Researcher: The target is LptC, the periplasmic protein of the LPS export ABC transporter, from Bacteroidota.

Target sequence: MTNVLLYKRLLKAVLLTGCFFVCACENDMHQVEALSKRTTAVEEALNVESYLSQGAVVKAKLIAPLMLRIQSDTPAYEFPKTLHVDFYNDSTQVESQLFARYGRYMQNQNKVLLQDSVIVFNIKGDTLRTNELWWDQNKGNFYTDKPVSIHKGHSDIINAIGMTATQDLEDINLFKIQPSTYLHVADSTLPE

Starting binder: MTLEELRELLKELLEELKDSNENFFVVYSESSGIVEFIFTDKDGKTTVYYYDDGEKYLLEDEEE

Co-folded model of the target and the binder:
Amino acid sequence: MTNVLLYKRLLKAVLLTGCFFVCACENDMHQVEALSKRTTAVEEALNVESYLSQGAVVKAKLIAPLMLRIQSDTPAYEFPKTLHVDFYNDSTQVESQLFARYGRYMQNQNKVLLQDSVIVFNIKGDTLRTNELWWDQNKGNFYTDKPVSIHKGHSDIINAIGMTATQDLEDINLFKIQPSTYLHVADSTLPE
Amino acid sequence: MTLEELRELLKELLEELKDSNENFFVVYSESSGIVEFIFTDKDGKTTVYYYDDGEKYLLEDEEE
């Protein structure tokens, strides 16, 4: 309890005591400049486990073999060698999972860009495939303006251009459903 | 720090942060054992902390 309360007070004290920068900056002006130079550098981290929240609720767990930290005016985290994401419901149970070959988290925008062989599936086995997908951390939804393929149930295949969806894939809004959607369902029994 | 220590720290932080409106992003790297905490408010402003020892407090630098 005391350590946790102290930690909260230190978080707020750090904000209140910009003077830590002042006290440290008088000897640490060199460190502040080094940190500023790091904002243009790329740093590597291996075998990363990350957690993303909406407020105090953990909504996602991200695992990747490589993360690049981009220190710039628009800071970002890249995952260029695949990533796996578990998405949680409000009860901290996994409601969907995602794989992609590339991810980019722009934390100041609360958005994750996912690219290259993106696959999302929920606990029902509904599957979404696309080459580019955005995840909005604040809304807990996916969206794209690119082609998507959605497999629902055993035989439903929906191809569309553009989509929004809840991260559990229970509410999917498709923009331009493609006419060839049902042509891939079953050749032997195509009811058309 | 270890992954188990991170998970224990995260449990404590979640209890502490129950009333917070800020989003967080926590990164653990096995290669360094360093934990980074990034808090983002409703306006998109971020605050970054580094934690490289379970007994030490990390200094927040404004990297907004």
């Amino acid at each position: 309890m005391t350590n946790v309360l102290l930690y909260k007070r230190l978080l707020k004290a750090v904000l209140l005591t910009g003077c830590f920068f002042v006290c440290a900056c008088e000897n640490d002006m060199h460190q502040v400049e080094a940190l500023s130079k790091r904002t243009t550098a790329v740093e590597e981290a291996l075998n990363v486990e990350s957690y993303l929240s909406q407020g105090a609720v953990v909504k996602a767990k991200l695992i990747a073999p490589l993360m690049l930290r981009i220190q710039s005016d628009t800071p970002a985290y890249e995952f260029p060698k695949t990533l796996h994401v578990d998405f949680y419901n409000d009860s901290t149970q996994v409601e969907s999972q995602l794989f992609a070959r590339y991810g980019r988290y722009m934390q100041n925008q609360n958005k994750v860009l996912l690219q290259d062989s993106v696959i999302v599936f929920n606990i029902k086995g509904d599957t979404l495939r696309t080459n580019e997908l955005w995840w909005d951390q604040n809304k807990g939804n996916f969206y794209t303006d690119k082609p998507v393929s959605i497999h629902k149930g055993h035989s439903d295949i929906i191809n569309a251009i553009g989509m929004t969806a809840t991260q559990d894939l229970e509410d999917i809004n498709l923009f331009k459903i493609q006419p060839s959607t049902y042509l891939h369902v079953a050749d032997s029994t195509l009811p058309e | 720090m270890t992954l188990e220590e991170l998970r224990e720290l995260l449990k404590e932080l979640l209890e502490e942060l129950k009333d917070s409106n800020e989003n967080f992003f926590v990164v653990y790297s096995e290669s360094s054992g360093i934990v980074e905490f990034i808090f983002t408010d409703k306006d998109g402003k971020t605050t970054v902390y580094y934690y490289d020892d379970g007994e030490k407090y990390l200094l927040e630098d404004e990297e907004e």

Modeller: All structures and binding outcomes here are computed predictions, not measurements.

Researcher: What does L6F do in the binder's first helix?

Modeller: Predicted affinity rises sharply, and this becomes the reference. Leucine only grazes target Tyr51, whereas phenylalanine packs against it, plausibly because the larger ring reaches its aromatic neighbor. The binder also shifts, adding a backbone hydrogen bond to target Gly55.

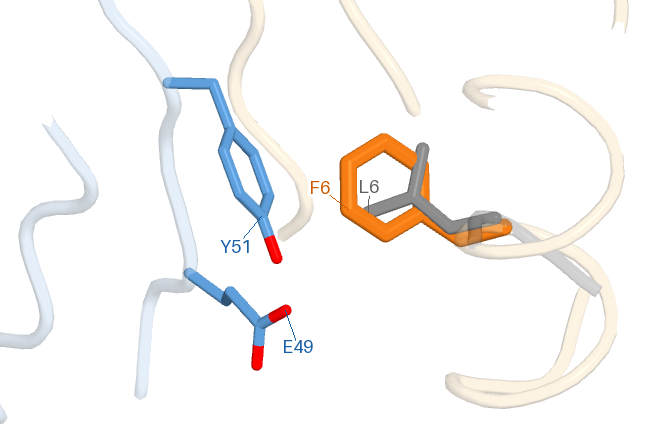
L6F beside target Glu49 and Tyr51, with the old side chain gray, the new one orange and target residues blue. In every panel, a dashed line is a polar contact in that particular model; a bond that most other predictions lack is treated as absent in the text.

Researcher: What about L10V/L13Y/L14M/F39Y?

Modeller: It ranks about level, so the reference stays. Binder position 10 still meets target Tyr51, and position 14 keeps target Ala56 and Val58 while adding Ser53. Binder positions 13 and 39 have no lasting contact before or after.

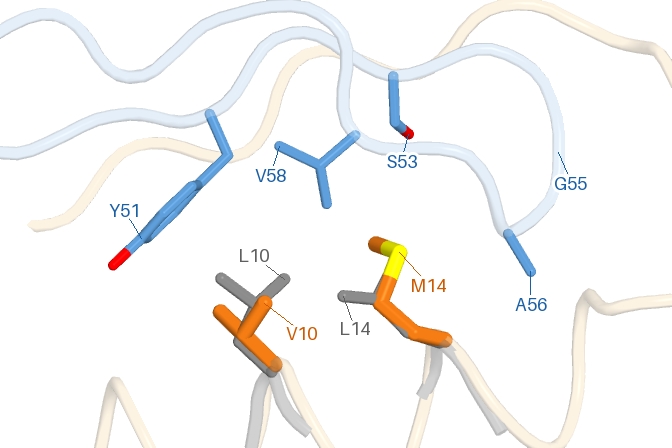
L14M and L10V with target Tyr51, Ser53, Ala56 and Val58.

Researcher: And V26A, in the first strand?

Modeller: That is computed to be favorable and is kept. Alanine gives up valine's packing against target Tyr51 but retains the backbone hydrogen bond to it. A smaller side chain may let the strand settle differently, since hydrogen bonds appear to target Leu46, Ser53 and Asn138, though one to Gly55 goes.

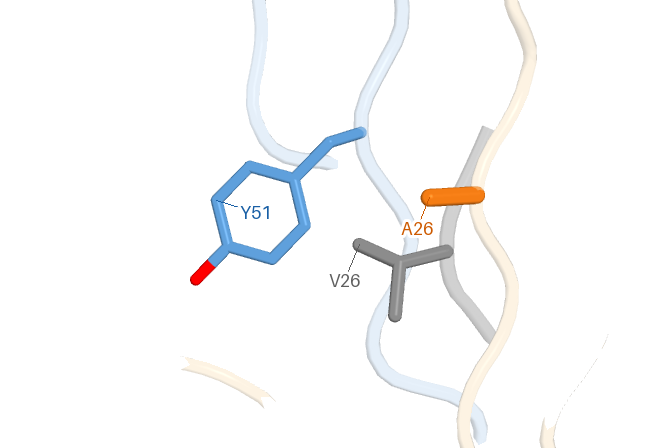
V26A beside target Tyr51.

Researcher: How does the loop edit S32N fare?

Modeller: It ranks lower and is dropped. Serine rests against target Ala45 and hydrogen-bonds to the Leu46 backbone, while asparagine here only brushes target Ala41. The cost may lie in losing that attachment rather than in asparagine itself.

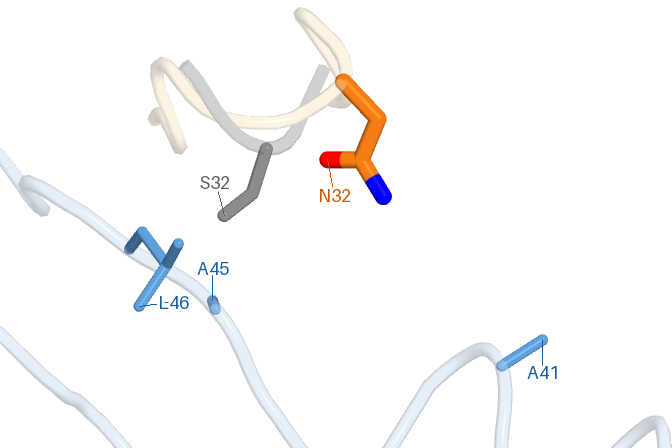
S32N with target Ala41, Ala45 and Leu46.

Researcher: What follows from Y57Q, in the fourth strand?

Modeller: Predicted affinity is little changed, and the reference stands. Tyrosine's packing with target Lys12 and Leu16 disappears, suggesting those contacts contribute little.

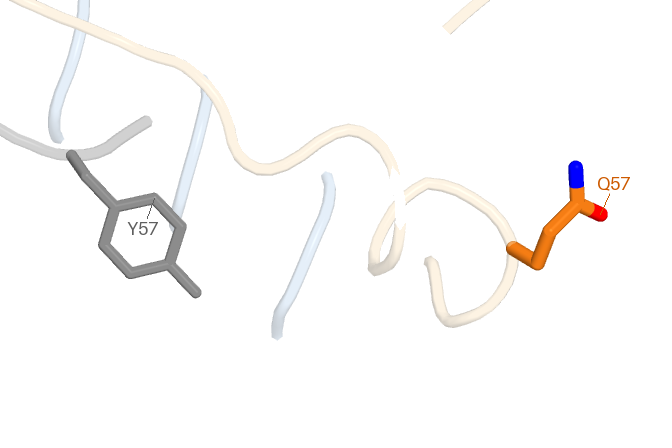
Y57Q, with no target residue near enough to draw.

Researcher: And S29M, in the first strand?

Modeller: Predicted affinity falls steeply, so serine stays. Its hydroxyl hydrogen-bonds to the backbone of target Leu46. Methionine lies against target Ala45 instead, and binder Ser31 also loses its bond to Leu46. Nonpolar bulk seems a poor substitute for that short polar link.

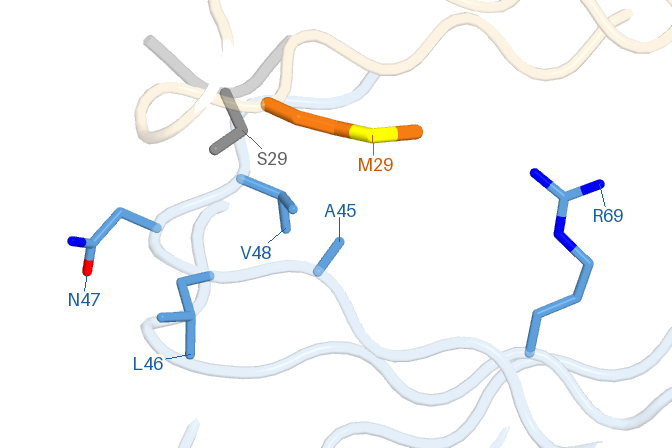
S29M among target Ala45, Leu46, Asn47 and Val48.

Researcher: What does L3F/S32A/E36K/L58V give?

Modeller: A far poorer predicted binder, which is discarded. In the reference, binder Leu3 meets target Glu49, Ser32 meets target Ala45 and Leu46, Glu36 meets target Val42, and Leu58 grazes target Leu16. The variant cannot be placed reliably, so its contacts are unknown and no single edit can be blamed.

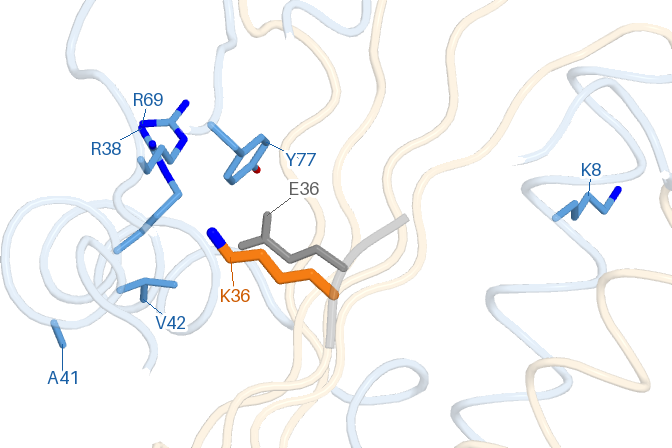
E36K with target Val42, Arg69 and Tyr77.

Researcher: What about L59M, in the second helix?

Modeller: It is computed to be about neutral and is not kept. Leucine touches target Thr40 and methionine finds no stable partner, so that contact appears dispensable.

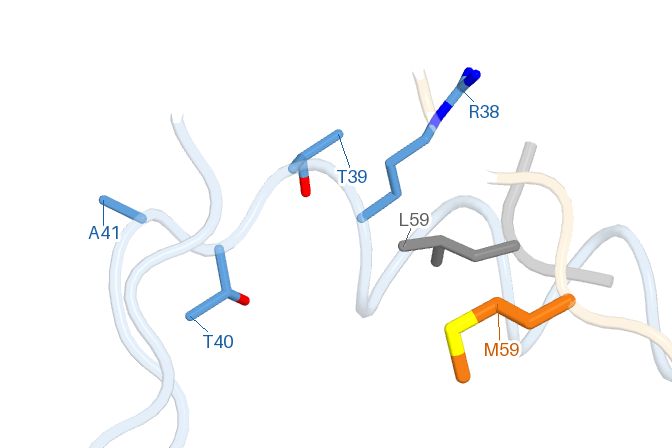
L59M near target Arg38, Thr39, Thr40 and Ala41.

Researcher: And L3K, in the first helix?

Modeller: The ranking hardly moves, and leucine stays. Packing against target Glu49 becomes a salt bridge, but binder Asn23 loses hydrogen bonds to target Gly55 and Asn138 as the binder shifts. Gains and losses may cancel.

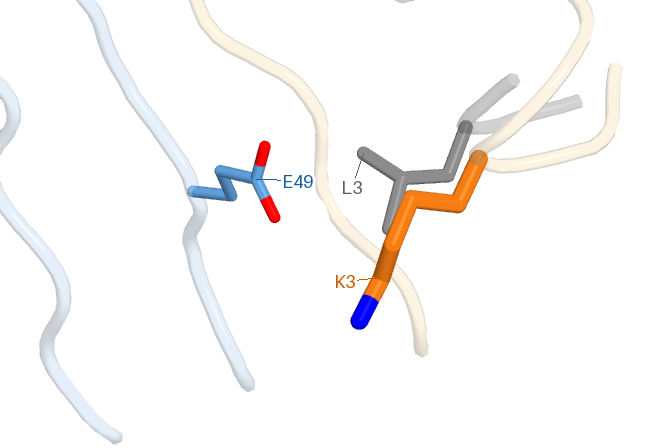
L3K beside target Glu49.

Researcher: How does L3A/L10Q/G54A/E62Q compare?

Modeller: Predicted affinity is similar, leaving the reference in place. Binder Ala3 lets go of target Glu49, while Gln10 lies against target Tyr51 as leucine does. Binder positions 54 and 62 remain without regular partners. Position 3 looks tolerant.

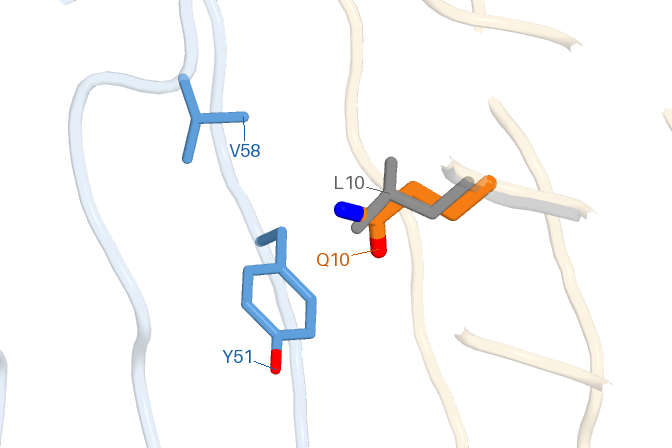
L10Q with target Tyr51 and Val58.

Researcher: What happens with F24L/S32N/I38V/E62R?

Modeller: It ranks higher and becomes the reference. Binder Leu24 loses phenylalanine's packing against target Ser53 but keeps the backbone's hydrogen bonds to it. Position 38 still skims target Tyr77 and Gln107, and position 62 stays unengaged. This time binder Asn32 preserves the contacts with target Ala45 and Leu46, so its effect seems to depend on context. Elsewhere, binder Arg7 gains a hydrogen bond to target Tyr51, and binder Leu17 reaches target Gly55 and Ala56. The step cannot tell us which edit helps.

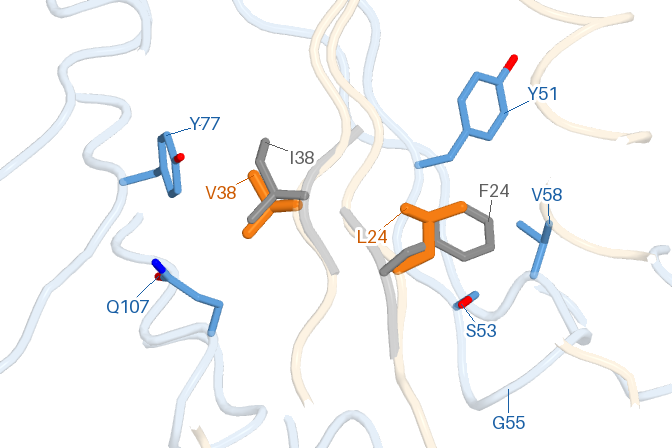
F24L and I38V with target Ser53, Val58, Tyr77 and Gln107.

Researcher: And L17T/N23Q/S29Y/I34W?

Modeller: This is expected to be a much weaker binder and is set aside. Binder Thr17 loses target Gly55 and Ala56, and Trp34 loses target Val42. Where binder Asn23 hydrogen-bonds to target Gly55, Asn110 and Asn138, the longer glutamine keeps only Asn110. Binder Tyr29 trades the bond to target Leu46 for packing with Ala45 and Met67. Any of these losses could contribute.

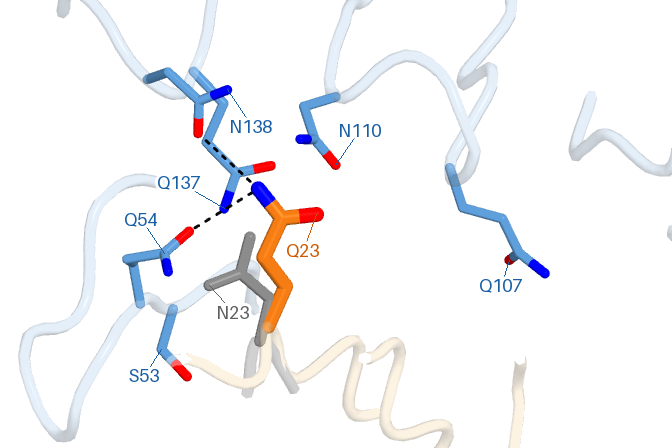
N23Q with target Ser53, Asn110 and Asn138.

Researcher: What does L14Y do in the first helix?

Modeller: It is computed to be unfavorable, so leucine remains. Tyrosine keeps target Ala56 but exchanges Val58 for Ser53, and hydrogen bonds to target Tyr51 and Gly55 are lost elsewhere. Since methionine is tolerated here in an earlier combination, the rigid ring may fit less well than an aliphatic chain.

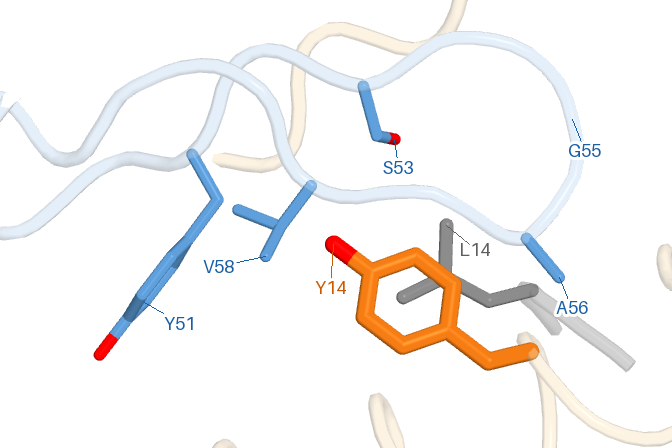
L14Y with target Ser53, Ala56 and Val58.

Researcher: How about R7Y/Y50R/L59I/E63D?

Modeller: It ranks about the same and is not adopted. Binder position 7 trades its salt bridge with target Glu49 for a hydrogen bond and no longer puts a positive charge near target Lys61. Position 50 leaves target Lys37 and Arg38 for a salt bridge with Glu43, close to the like-charged Arg69. Binder Ile59 loses the target stretch from Arg38 to Ala41, and position 63 stays unengaged. Opposing effects may be hidden here.

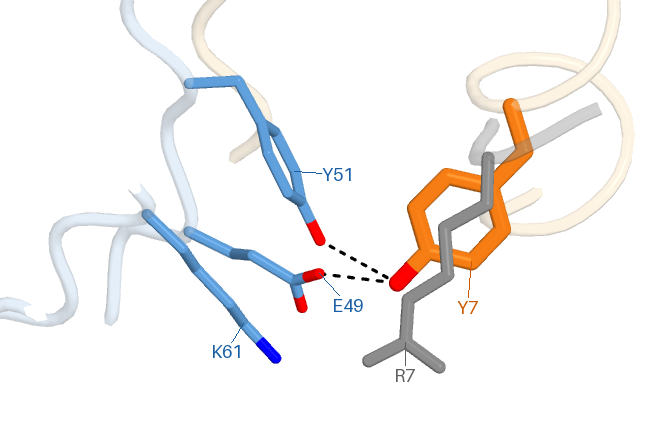
R7Y with target Glu49, Tyr51 and Lys61.

Researcher: And S31E/I34L/Y50R/E64N?

Modeller: Predicted affinity rises, making this the reference. Binder Arg50, in the third strand, again exchanges target Lys37 and Arg38 for Glu43. Binder Glu31 keeps serine's contacts with target Leu46 and Asn47, Leu34 leaves target Val42 to brush Ala45 and Met67, and position 64 has no regular partner either way. The salt bridge also forms in the previous, neutral step, so it cannot simply take the credit, and the contacts leave the gain unexplained.

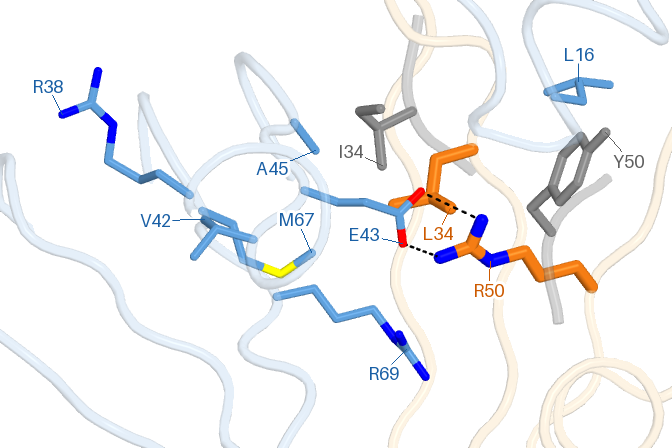
Y50R and I34L with target Arg38, Val42, Glu43, Met67 and Arg69.

Researcher: What comes of E22F/S29M/N32Y/V48D?

Modeller: It ranks far lower, and the reference holds. Binder Phe22 retains the backbone bond to target Gly55, and binder Asp48 turns a faint contact with target Arg69 into a salt bridge. However, binder Met29 and Tyr32 both lose hydrogen bonds to target Leu46. S29M is a likely contributor, given its large predicted cost alone.

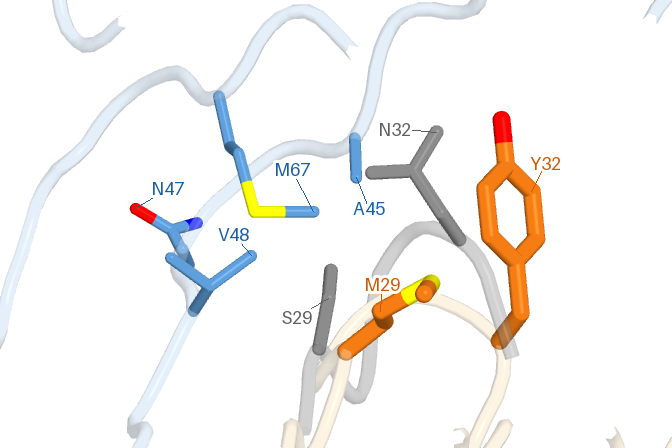
S29M and N32Y with target Ala45, Asn47, Val48 and Met67.

Researcher: Which design is best overall?

Modeller: The one carrying L6F/F24L/V26A/S31E/S32N/I34L/I38V/Y50R/E62R/E64N. It is expected to be a much stronger binder than the start, and its interface is predicted with confidence.

Its sequence: MTLEEFRELLKELLEELKDSNENLFAVYSEENGLVEFVFTDKDGKTTVYRYDDGEKYLLEDREN

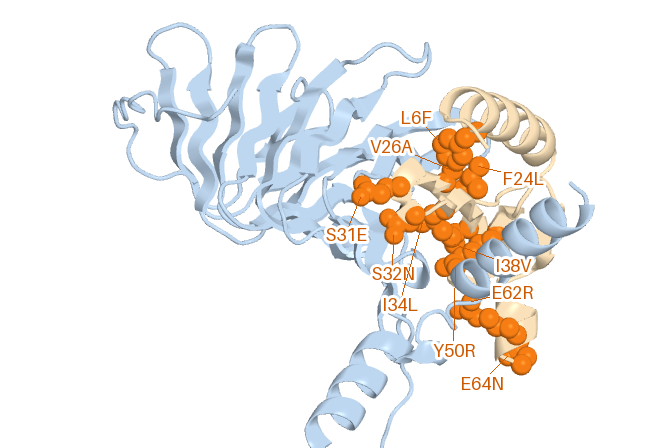
The whole final complex, with the target pale blue, the binder pale orange and side chains that differ from the start as orange spheres.

Researcher: What does this target want from a binder?

Modeller: The predictions favor a strand whose positions 24, 26 and 28 pair backbone to backbone with target Ser53, Tyr51 and Glu49. Around Tyr51, single edits support an aromatic ring at binder position 6 and a small side chain at 26. Binder Phe25 and Val27 supply hydrophobic packing against target residues including Leu52, Tyr77 and Met67, though neither is varied.

Short polar side chains appear to secure the strand's ends: binder Asn23 toward target Gly55, Asn110 and Asn138, and binder Ser29, with serine or asparagine at 32, toward the target Leu46 backbone. An aliphatic chain at binder position 14 suits target Ala56 and Val58. Binder Arg7, Glu36 and Arg50 complement target Glu49, Arg69 and Glu43 in charge, although no step isolates their value.

The predictions argue against bulk at binder position 29, tyrosine at 14, and giving up hydrogen bonds to the target backbone for extra packing or a new salt bridge.